The site on this bacterial L-dopachrome isomerase poses a mixed chemical problem. Its helices set small alanines and greasy side chains among glutamines, arginines and glutamates, and a loop adds a proline and a glycine. A binder has to cover the nonpolar patches while finding partners for the polar groups it takes away from water.

The target sequence: MPFVSVETNLAIDTEKRKQFCKALSSAAAQAVGKPEQYVMALVRSDAALTFGGSEEPAAFVELKSIALAEAALKEISRRFCTLIEQELGVPSARIYIEFTSASGAWWGWNGSTF

The starting antibody Fv: VH: EVQLVESGGGLIQPGGSLRLSCAASGLDFDDEDMSWVRQAPGKGLEWVSVIFMKGIAEYADSVKGRFTISRDNSKNTLYLQMNSLRAEDTAVYYCARLGFFSNSWGQGTLVTVSS VL: DIQMTQSPSSLSASVGDRVTITCQASQDILYFLNWYQQKPGKAPKLLIYDAKNLKTGVPSRFSGSGSGTDFTFTISSLQPEDIATYYCQQQRYDSRTFGQGTRLEIK

The two are predicted to dock like this:
Amino acid sequence: MPFVSVETNLAIDTEKRKQFCKALSSAAAQAVGKPEQYVMALVRSDAALTFGGSEEPAAFVELKSIALAEAALKEISRRFCTLIEQELGVPSARIYIEFTSASGAWWGWNGSTF
Amino acid sequence: EVQLVESGGGLIQPGGSLRLSCAASGLDFDDEDMSWVRQAPGKGLEWVSVIFMKGIAEYADSVKGRFTISRDNSKNTLYLQMNSLRAEDTAVYYCARLGFFSNSWGQGTLVTVSS
Amino acid sequence: DIQMTQSPSSLSASVGDRVTITCQASQDILYFLNWYQQKPGKAPKLLIYDAKNLKTGVPSRFSGSGSGTDFTFTISSLQPEDIATYYCQQQRYDSRTFGQGTRLEIK
Repeated sequence: MPFVSVETNLAIDTEKRKQFCKALSSAAAQAVGKPEQYVMALVRSDAALTFGGSEEPAAFVELKSIALAEAALKEISRRFCTLIEQELGVPSARIYIEFTSASGAWWGWNGSTF
Repeated sequence: EVQLVESGGGLIQPGGSLRLSCAASGLDFDDEDMSWVRQAPGKGLEWVSVIFMKGIAEYADSVKGRFTISRDNSKNTLYLQMNSLRAEDTAVYYCARLGFFSNSWGQGTLVTVSS
Repeated sequence: DIQMTQSPSSLSASVGDRVTITCQASQDILYFLNWYQQKPGKAPKLLIYDAKNLKTGVPSRFSGSGSGTDFTFTISSLQPEDIATYYCQQQRYDSRTFGQGTRLEIK
């Protein structure tokens, strides 16, 4: 049920993008406490993206999940910022993360909902 | 305050079966992944199994096919069904929440597998 | 299963000494490594999560570092209450593998 996406203005070669997408998937599974088989991860690089009017490296993250707990969000934010900075070189101060908590009835999968 | 209380341990002969229970309180049990971790006397910690929401589970290689983790959310209870027990399964079994920024452990229940 | 190998398996040190324990993963676990302390007869206690982050209430003499496959746990100045067995544990994947432990004693 978790969906995590990262969009960045960095140009990332195909192999590094695939590796980062796998790292993002496992990080999201553990961050929300769900089995990785239900995680969808998406990475888009080379975007036209500015932050503060600057074209310096930046990223936008979405994490959507069923029953995402507000109390956990600060630690989840730190975890994703650490991952992105270590793996891609985007400074944490230039990363926005939007969190969305969904109910199972609003999450479709395999012709039904959760 | 999170509390995890294991029960169901005891003495069993090799080849026997035993079911452990863990009563949980002080957490939103329905949303928590829960683990069993064991420790043989004088030995280190060994992760045994995890169960996620919707009953999806993973197992250590040493117990696959013999142990089954399950949960009853209406009772806030985690279970470990242990079949085909062997002497090397002798351990204290802990119920644990292994969250990345917090975790909680029970007191453990002793399982002894001996002739 | 991912293998987690700790070194040393035991050590003795004096109060005030710097103590270092290492942990090696059989595959890349990024920074998703935790350190636990276990005293005799007690359940394990989480000290450090995500390689280097101290759990609330843990004394600053404890620290961790590393990423990928090689990790280090340090006690900057050993205190008598630090006698325990220490475990690393990976949590990048659904499995939650522990190292075999390091028993720490005071000389």

Numbering runs sequentially along each chain. All structures and binding changes here are computed predictions, not laboratory observations. Each trial mutates the current lead, which at first is the starting design.

## Trial 1: Heavy-chain I56D

Would you expect heavy-chain I56D to help this binder engage the target?

Result: No, it should hinder engagement severely. This CDR-H2 isoleucine rests against the target's P35 and Y38, two rings that suit a hydrocarbon partner. Aspartate offers a charge instead, a plausible reason why no reliable bound structure emerges.

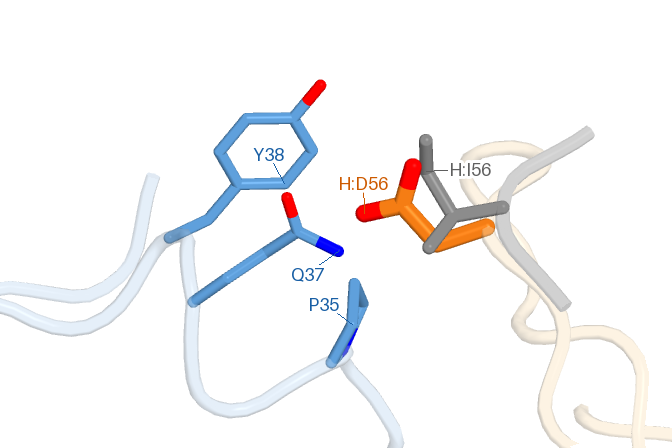
Heavy-chain I56D overlaid on the earlier pose, with the old side chain gray, the new one orange and target P35, Q37 and Y38 blue. The close-ups each come from a single predicted structure, whose polar contacts are dashed; the text counts only contacts that most of the models share.

## Trial 2: Light-chain D94S

Does light-chain D94S compromise binding?

Result: Yes, predicted binding is badly compromised. In CDR-L3, D94 hydrogen-bonds to the target's Q30 and the backbone of E36 while touching P35. Serine is probably too short to serve both partners, though the variant's placement is too uncertain to confirm this.

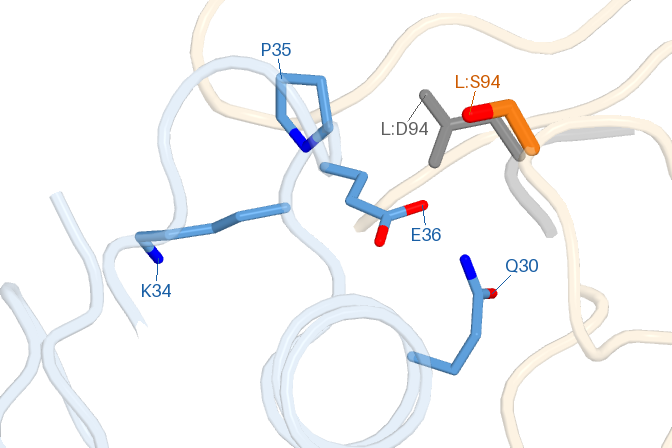
Light-chain D94S overlaid on the earlier pose near target Q30, P35 and E36.

## Trial 3: Light-chain Y31D

Is the light-chain Y31D variant worse at binding than the current lead?

Result: Yes, it is predicted to be far worse. This CDR-L1 tyrosine lies across the target's R79, T82 and L83 and hydrogen-bonds to the R79 backbone. The variant finds no convincing pose, perhaps because a small carboxylate cannot cover that surface.

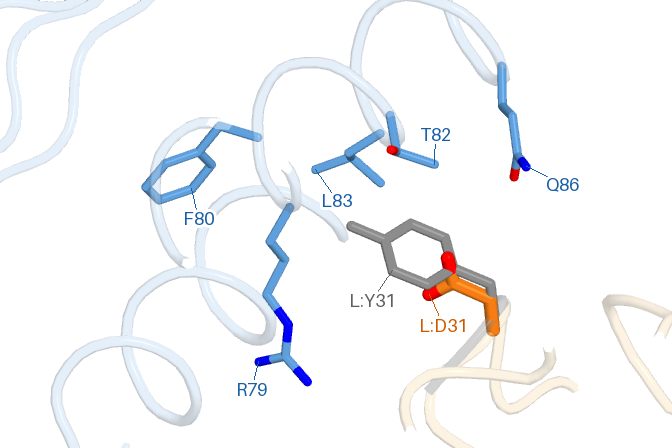
Light-chain Y31D overlaid on the earlier pose near target R79, T82 and L83.

## Trial 4: Light-chain Y93F

Up, down or flat: binding after light-chain Y93F?

Result: Flat, by prediction. This CDR-L3 residue hydrogen-bonds to the target's Q30 through its own backbone, and phenylalanine does the same. The hydroxyl seems dispensable, but without a gain the lead keeps tyrosine.

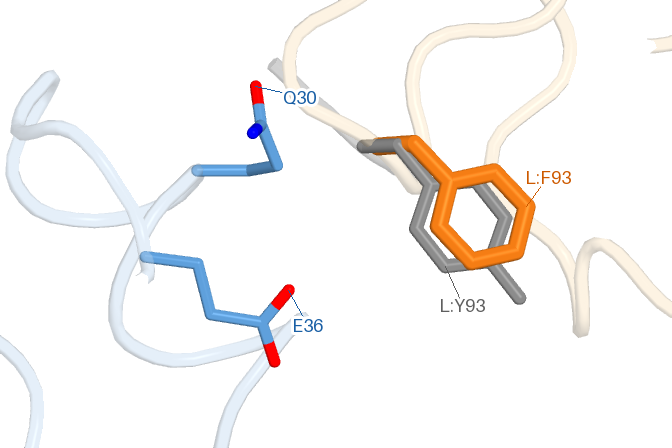
Light-chain Y93F with target Q30 and E36.

## Trial 5: Light-chain Y49K

Would you expect light-chain Y49K to improve engagement?

Result: No, it should be a major hindrance. This framework tyrosine leans on the target's E75 and hydrogen-bonds to it. Lysine might pair with that glutamate, but the target's R78 is also nearby and could repel it. With no dependable pose, that remains a guess.

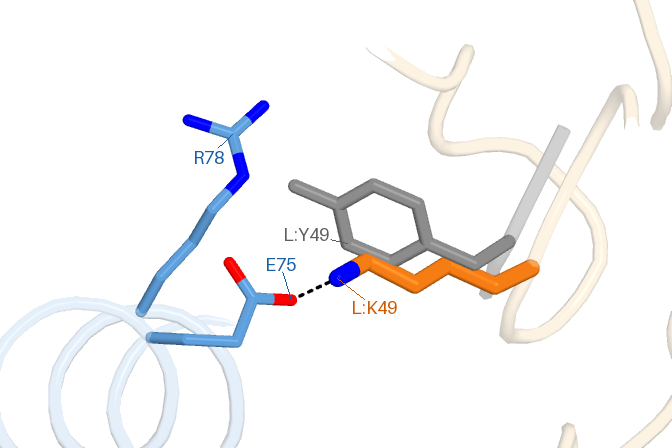
Light-chain Y49K with target E75 and R78.

## Trial 6: Heavy-chain I56T

Does heavy-chain I56T compromise binding?

Result: Yes, modelled binding suffers greatly. Threonine keeps isoleucine's branched shape but is smaller and more polar, and the variant has no trustworthy pose. Since it is uncharged, the issue at the target's P35 and Y38 is likely reduced nonpolar bulk, and not just charge.

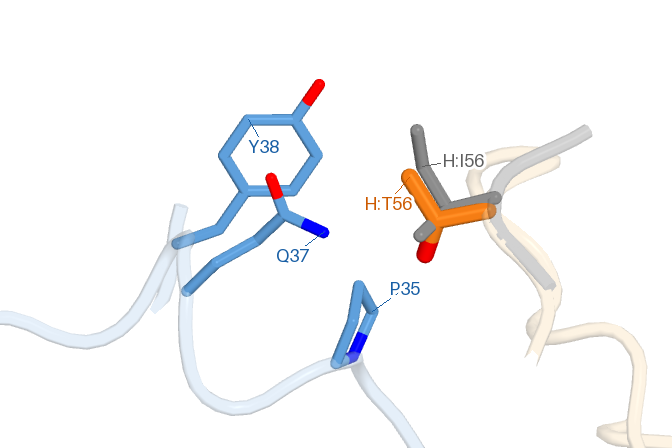
Heavy-chain I56T overlaid on the earlier pose near target P35, Q37 and Y38.

## Trial 7: Light-chain R92K

Is the light-chain R92K variant a weaker binder than the current lead?

Result: Yes, much weaker in the prediction. R92 in CDR-L3 hydrogen-bonds to the target's S26. Lysine preserves the charge, yet the complex becomes uncertain, which suggests that arginine's reach or its flat array of hydrogen-bond donors matters.

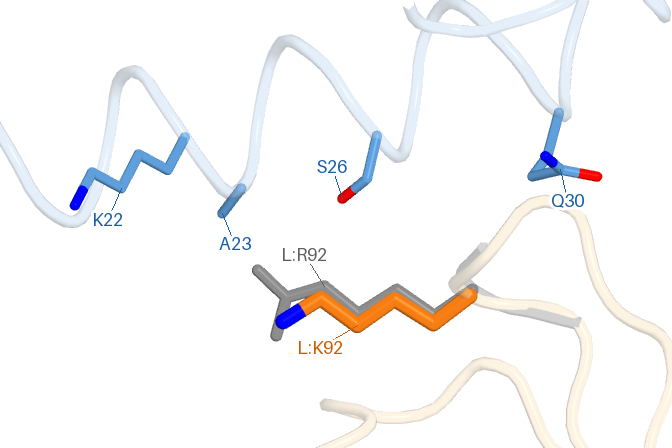
Light-chain R92K overlaid on the earlier pose near target K22, S26 and Q30.

## Trial 8: Heavy-chain D33P

Up, down or flat: binding after heavy-chain D33P?

Result: Up, according to the prediction. The CDR-H1 aspartate only grazes the target's G33, whereas proline settles against it. Glycine has no side chain to pair with a charge, so a compact nonpolar ring is plausibly the better neighbor. This variant becomes the current lead.

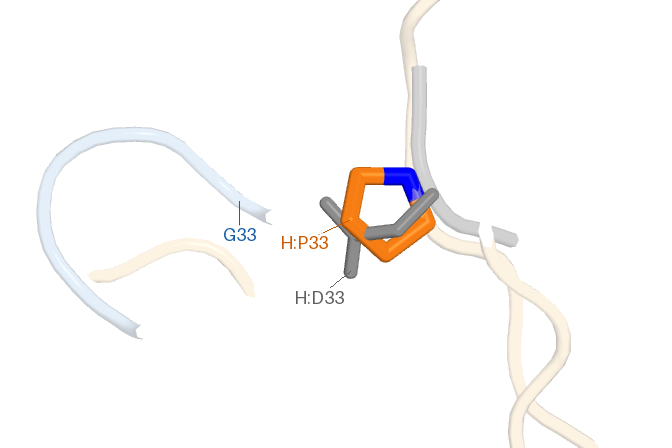
Heavy-chain D33P with target G33.

## Trial 9: Heavy-chain E58Y

Would you expect heavy-chain E58Y to help engagement?

Result: No, it should hinder it considerably. The CDR-H2 glutamate has no consistent contact with the target. Tyrosine adds a hydrogen bond to the target's Q37, and the backbone of light-chain Q91 gains one to the target's Q30. These added contacts leave the decline unexplained.

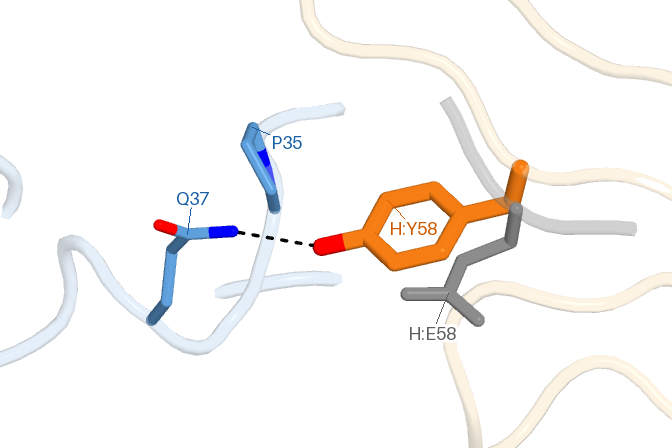
Heavy-chain E58Y with target P35 and Q37.

## Trial 10: Light-chain L30S

Does light-chain L30S compromise binding?

Result: Yes, computed binding falls sharply. The CDR-L1 leucine sits against the target's A23, while serine only brushes A23, L83 and E87. Light-chain F32 picks up contacts, but light-chain Y31 loses its packing against target R79 and T82, and light-chain D50 loses a salt bridge to target R78. Leucine may help seat the whole loop.

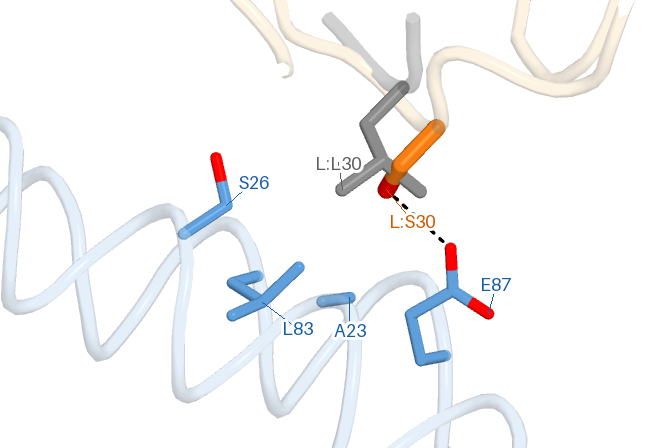
Light-chain L30S with target A23, L83 and E87.

## Trial 11: Light-chain F32E

Is the light-chain F32E variant worse at binding than the current lead?

Result: Yes, the prediction is far worse. This CDR-L1 ring contacts the target's A27 and R79. Glutamate could in principle pair with the arginine, but no credible pose results. Covering the alanine and the arginine's flank probably counts for more.

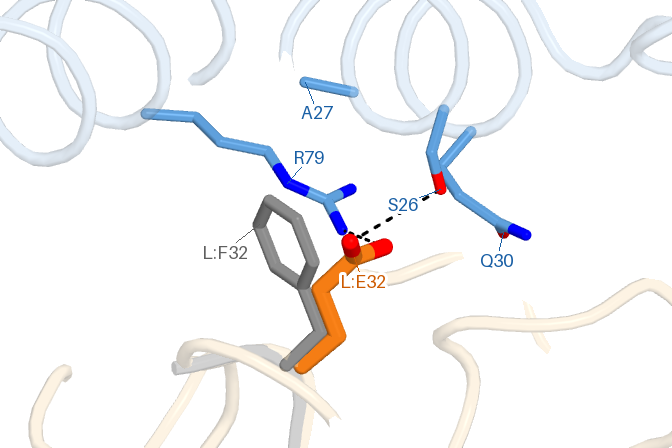
Light-chain F32E with target A27, Q30 and R79.

## Trial 12: Light-chain Y49N

Up, down or flat: binding after light-chain Y49N?

Result: Flat, as modelled. Asparagine gives up tyrosine's packing against the target's E75 and hardly reaches R78, while light-chain Q91 gains a hydrogen bond to the target's Q30. The ring looks optional here, so lysine's earlier trouble may lie in its charge or length. The lead keeps tyrosine.

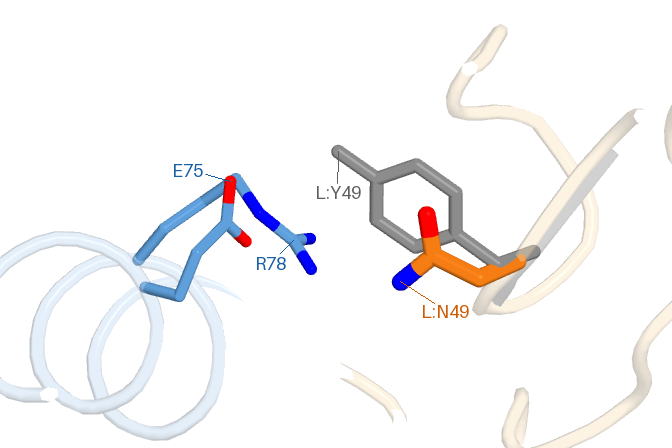
Light-chain Y49N with target E75 and R78.

## Trial 13: Light-chain L30M

Would you expect light-chain L30M to help the binder engage?

Result: No, it should hurt substantially. Methionine is nonpolar too, but longer and unbranched, and the variant cannot be placed with confidence. Taken with the serine result, this hints that leucine's particular shape matters against the target's A23.

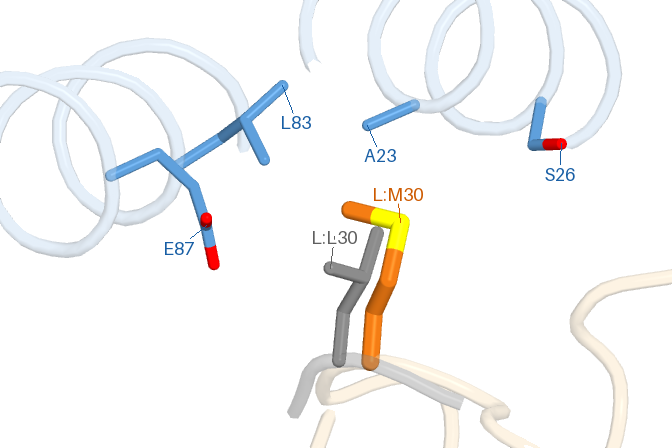
Light-chain L30M with target A23, S26 and L83.

## Trial 14: Light-chain F32N

Does light-chain F32N compromise binding?

Result: Yes, a large loss is predicted. Asparagine trades the ring's packing against target A27 and R79 for a hydrogen bond to S26. Light-chain Y31 swaps its contacts with target R79 for E87, and heavy-chain F52 loses target G33. As with glutamate, a polar group seems a poor substitute for the ring.

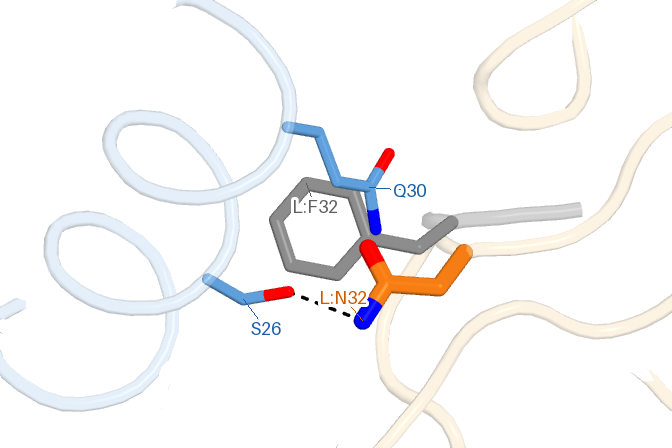
Light-chain F32N with target S26 and Q30, the old binder overlaid on the new pose.

## Trial 15: Light-chain D50N

Is the light-chain D50N variant a poorer binder than the current lead?

Result: Yes, far poorer by computation. D50 in CDR-L2 forms salt bridges with the target's R78 and R79, though it also sits near the like-charged E75. Neutral asparagine yields no reliable pose, suggesting that the attraction outweighs the repulsion.

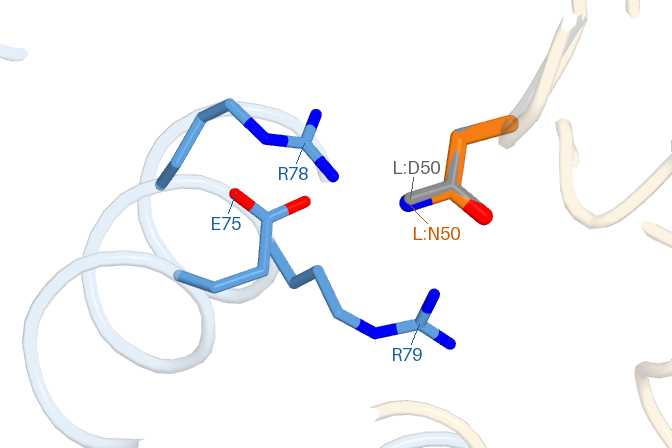
Light-chain D50N overlaid on the earlier pose near target E75, R78 and R79.

## Trial 16: Light-chain Y31F

Up, down or flat: binding after light-chain Y31F?

Result: Up, in the model. Phenylalanine loses the hydrogen bond to the target's R79 backbone but still covers R79, T82 and L83. Elsewhere, heavy-chain M53 loses contact with target K34. Read alongside Y31D, this suggests that the ring is what counts, and the hydroxyl may cost more to pull from water than its bond repays. The mutation joins heavy-chain D33P in the current lead.

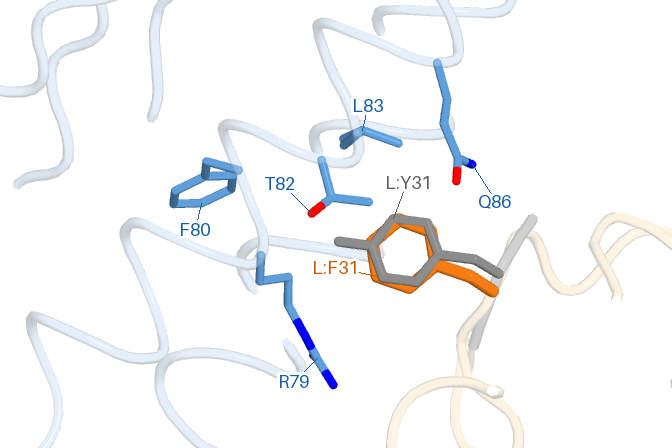
Light-chain Y31F with target R79, T82 and L83.

## Trial 17: Heavy-chain I56D

Would you expect heavy-chain I56D to help engagement in the updated lead?

Result: No, it should hinder it. This time there is a pose to inspect: where isoleucine packs against target P35, Q37 and Y38, aspartate still touches P35 and Y38 and hydrogen-bonds to Q37 and Y38. However, heavy-chain M53 shifts from target M1, P35 and Y38 to G33, and light-chain D50 comes close to the like-charged target E75. The new bonds apparently do not make up for the lost nonpolar cover.

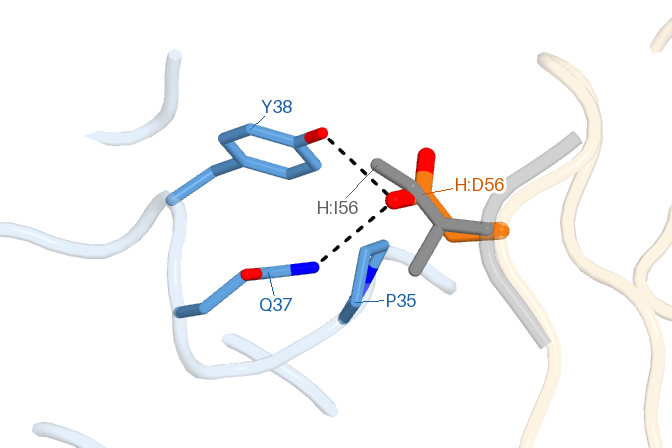
Heavy-chain I56D with target P35, Q37 and Y38.

## Trial 18: Heavy-chain G99Y

Does heavy-chain G99Y compromise binding?

Result: It doesn't; it is predicted to strengthen it. The CDR-H3 glycine makes no lasting contact with the target. Tyrosine reaches the target's A31 and A72 and hydrogen-bonds to the A31 backbone, apparently filling unused space beside two small side chains. The mutation is kept.

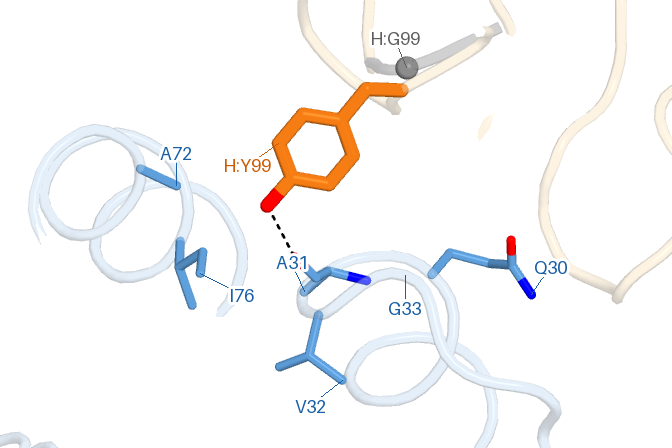
Heavy-chain G99Y with target A31, V32 and A72.

## What this target wants

The best design carries heavy-chain D33P/G99Y and light-chain Y31F. Its interface is modelled with confidence, and it is predicted to bind far better than the start.

The final sequences: VH: EVQLVESGGGLIQPGGSLRLSCAASGLDFDDEPMSWVRQAPGKGLEWVSVIFMKGIAEYADSVKGRFTISRDNSKNTLYLQMNSLRAEDTAVYYCARLYFFSNSWGQGTLVTVSS VL: DIQMTQSPSSLSASVGDRVTITCQASQDILFFLNWYQQKPGKAPKLLIYDAKNLKTGVPSRFSGSGSGTDFTFTISSLQPEDIATYYCQQQRYDSRTFGQGTRLEIK

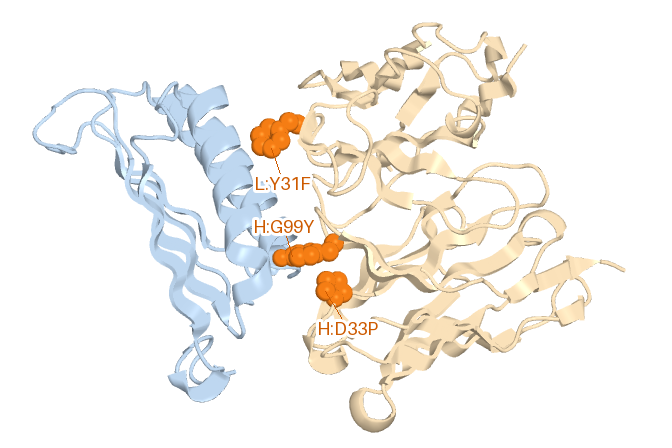
The final complex, with the target pale blue, the binder pale orange and side chains that differ from the start as orange spheres.

The predictions favor well-fitted nonpolar cover. On the heavy chain, that means proline at 33 against target G33, isoleucine at 56 against P35 and Y38, and tyrosine at 99 against A31 and A72. Heavy-chain F52, M53, F100 and F101 add further packing, though no trial tests them. On the light chain, it means leucine at 30 against target A23, phenylalanine at 31 over T82 and L83, and phenylalanine at 32 against A27 and R79.

They also favor a few specific polar partners on the light chain: a negative charge at 50 for target R79, arginine at 92 for S26, and aspartate at 94 for Q30 and the E36 backbone. Light-chain 93 tolerates phenylalanine, and 49 tolerates asparagine but not lysine.

The predictions argue against replacing packed nonpolar side chains with small polar ones, and against assuming that similar residues are interchangeable, as light-chain L30M, R92K and D50N show. Nor is an extra hydrogen bond enough by itself: heavy-chain E58Y and I56D and light-chain F32N all add hydrogen bonding, and all weaken predicted binding.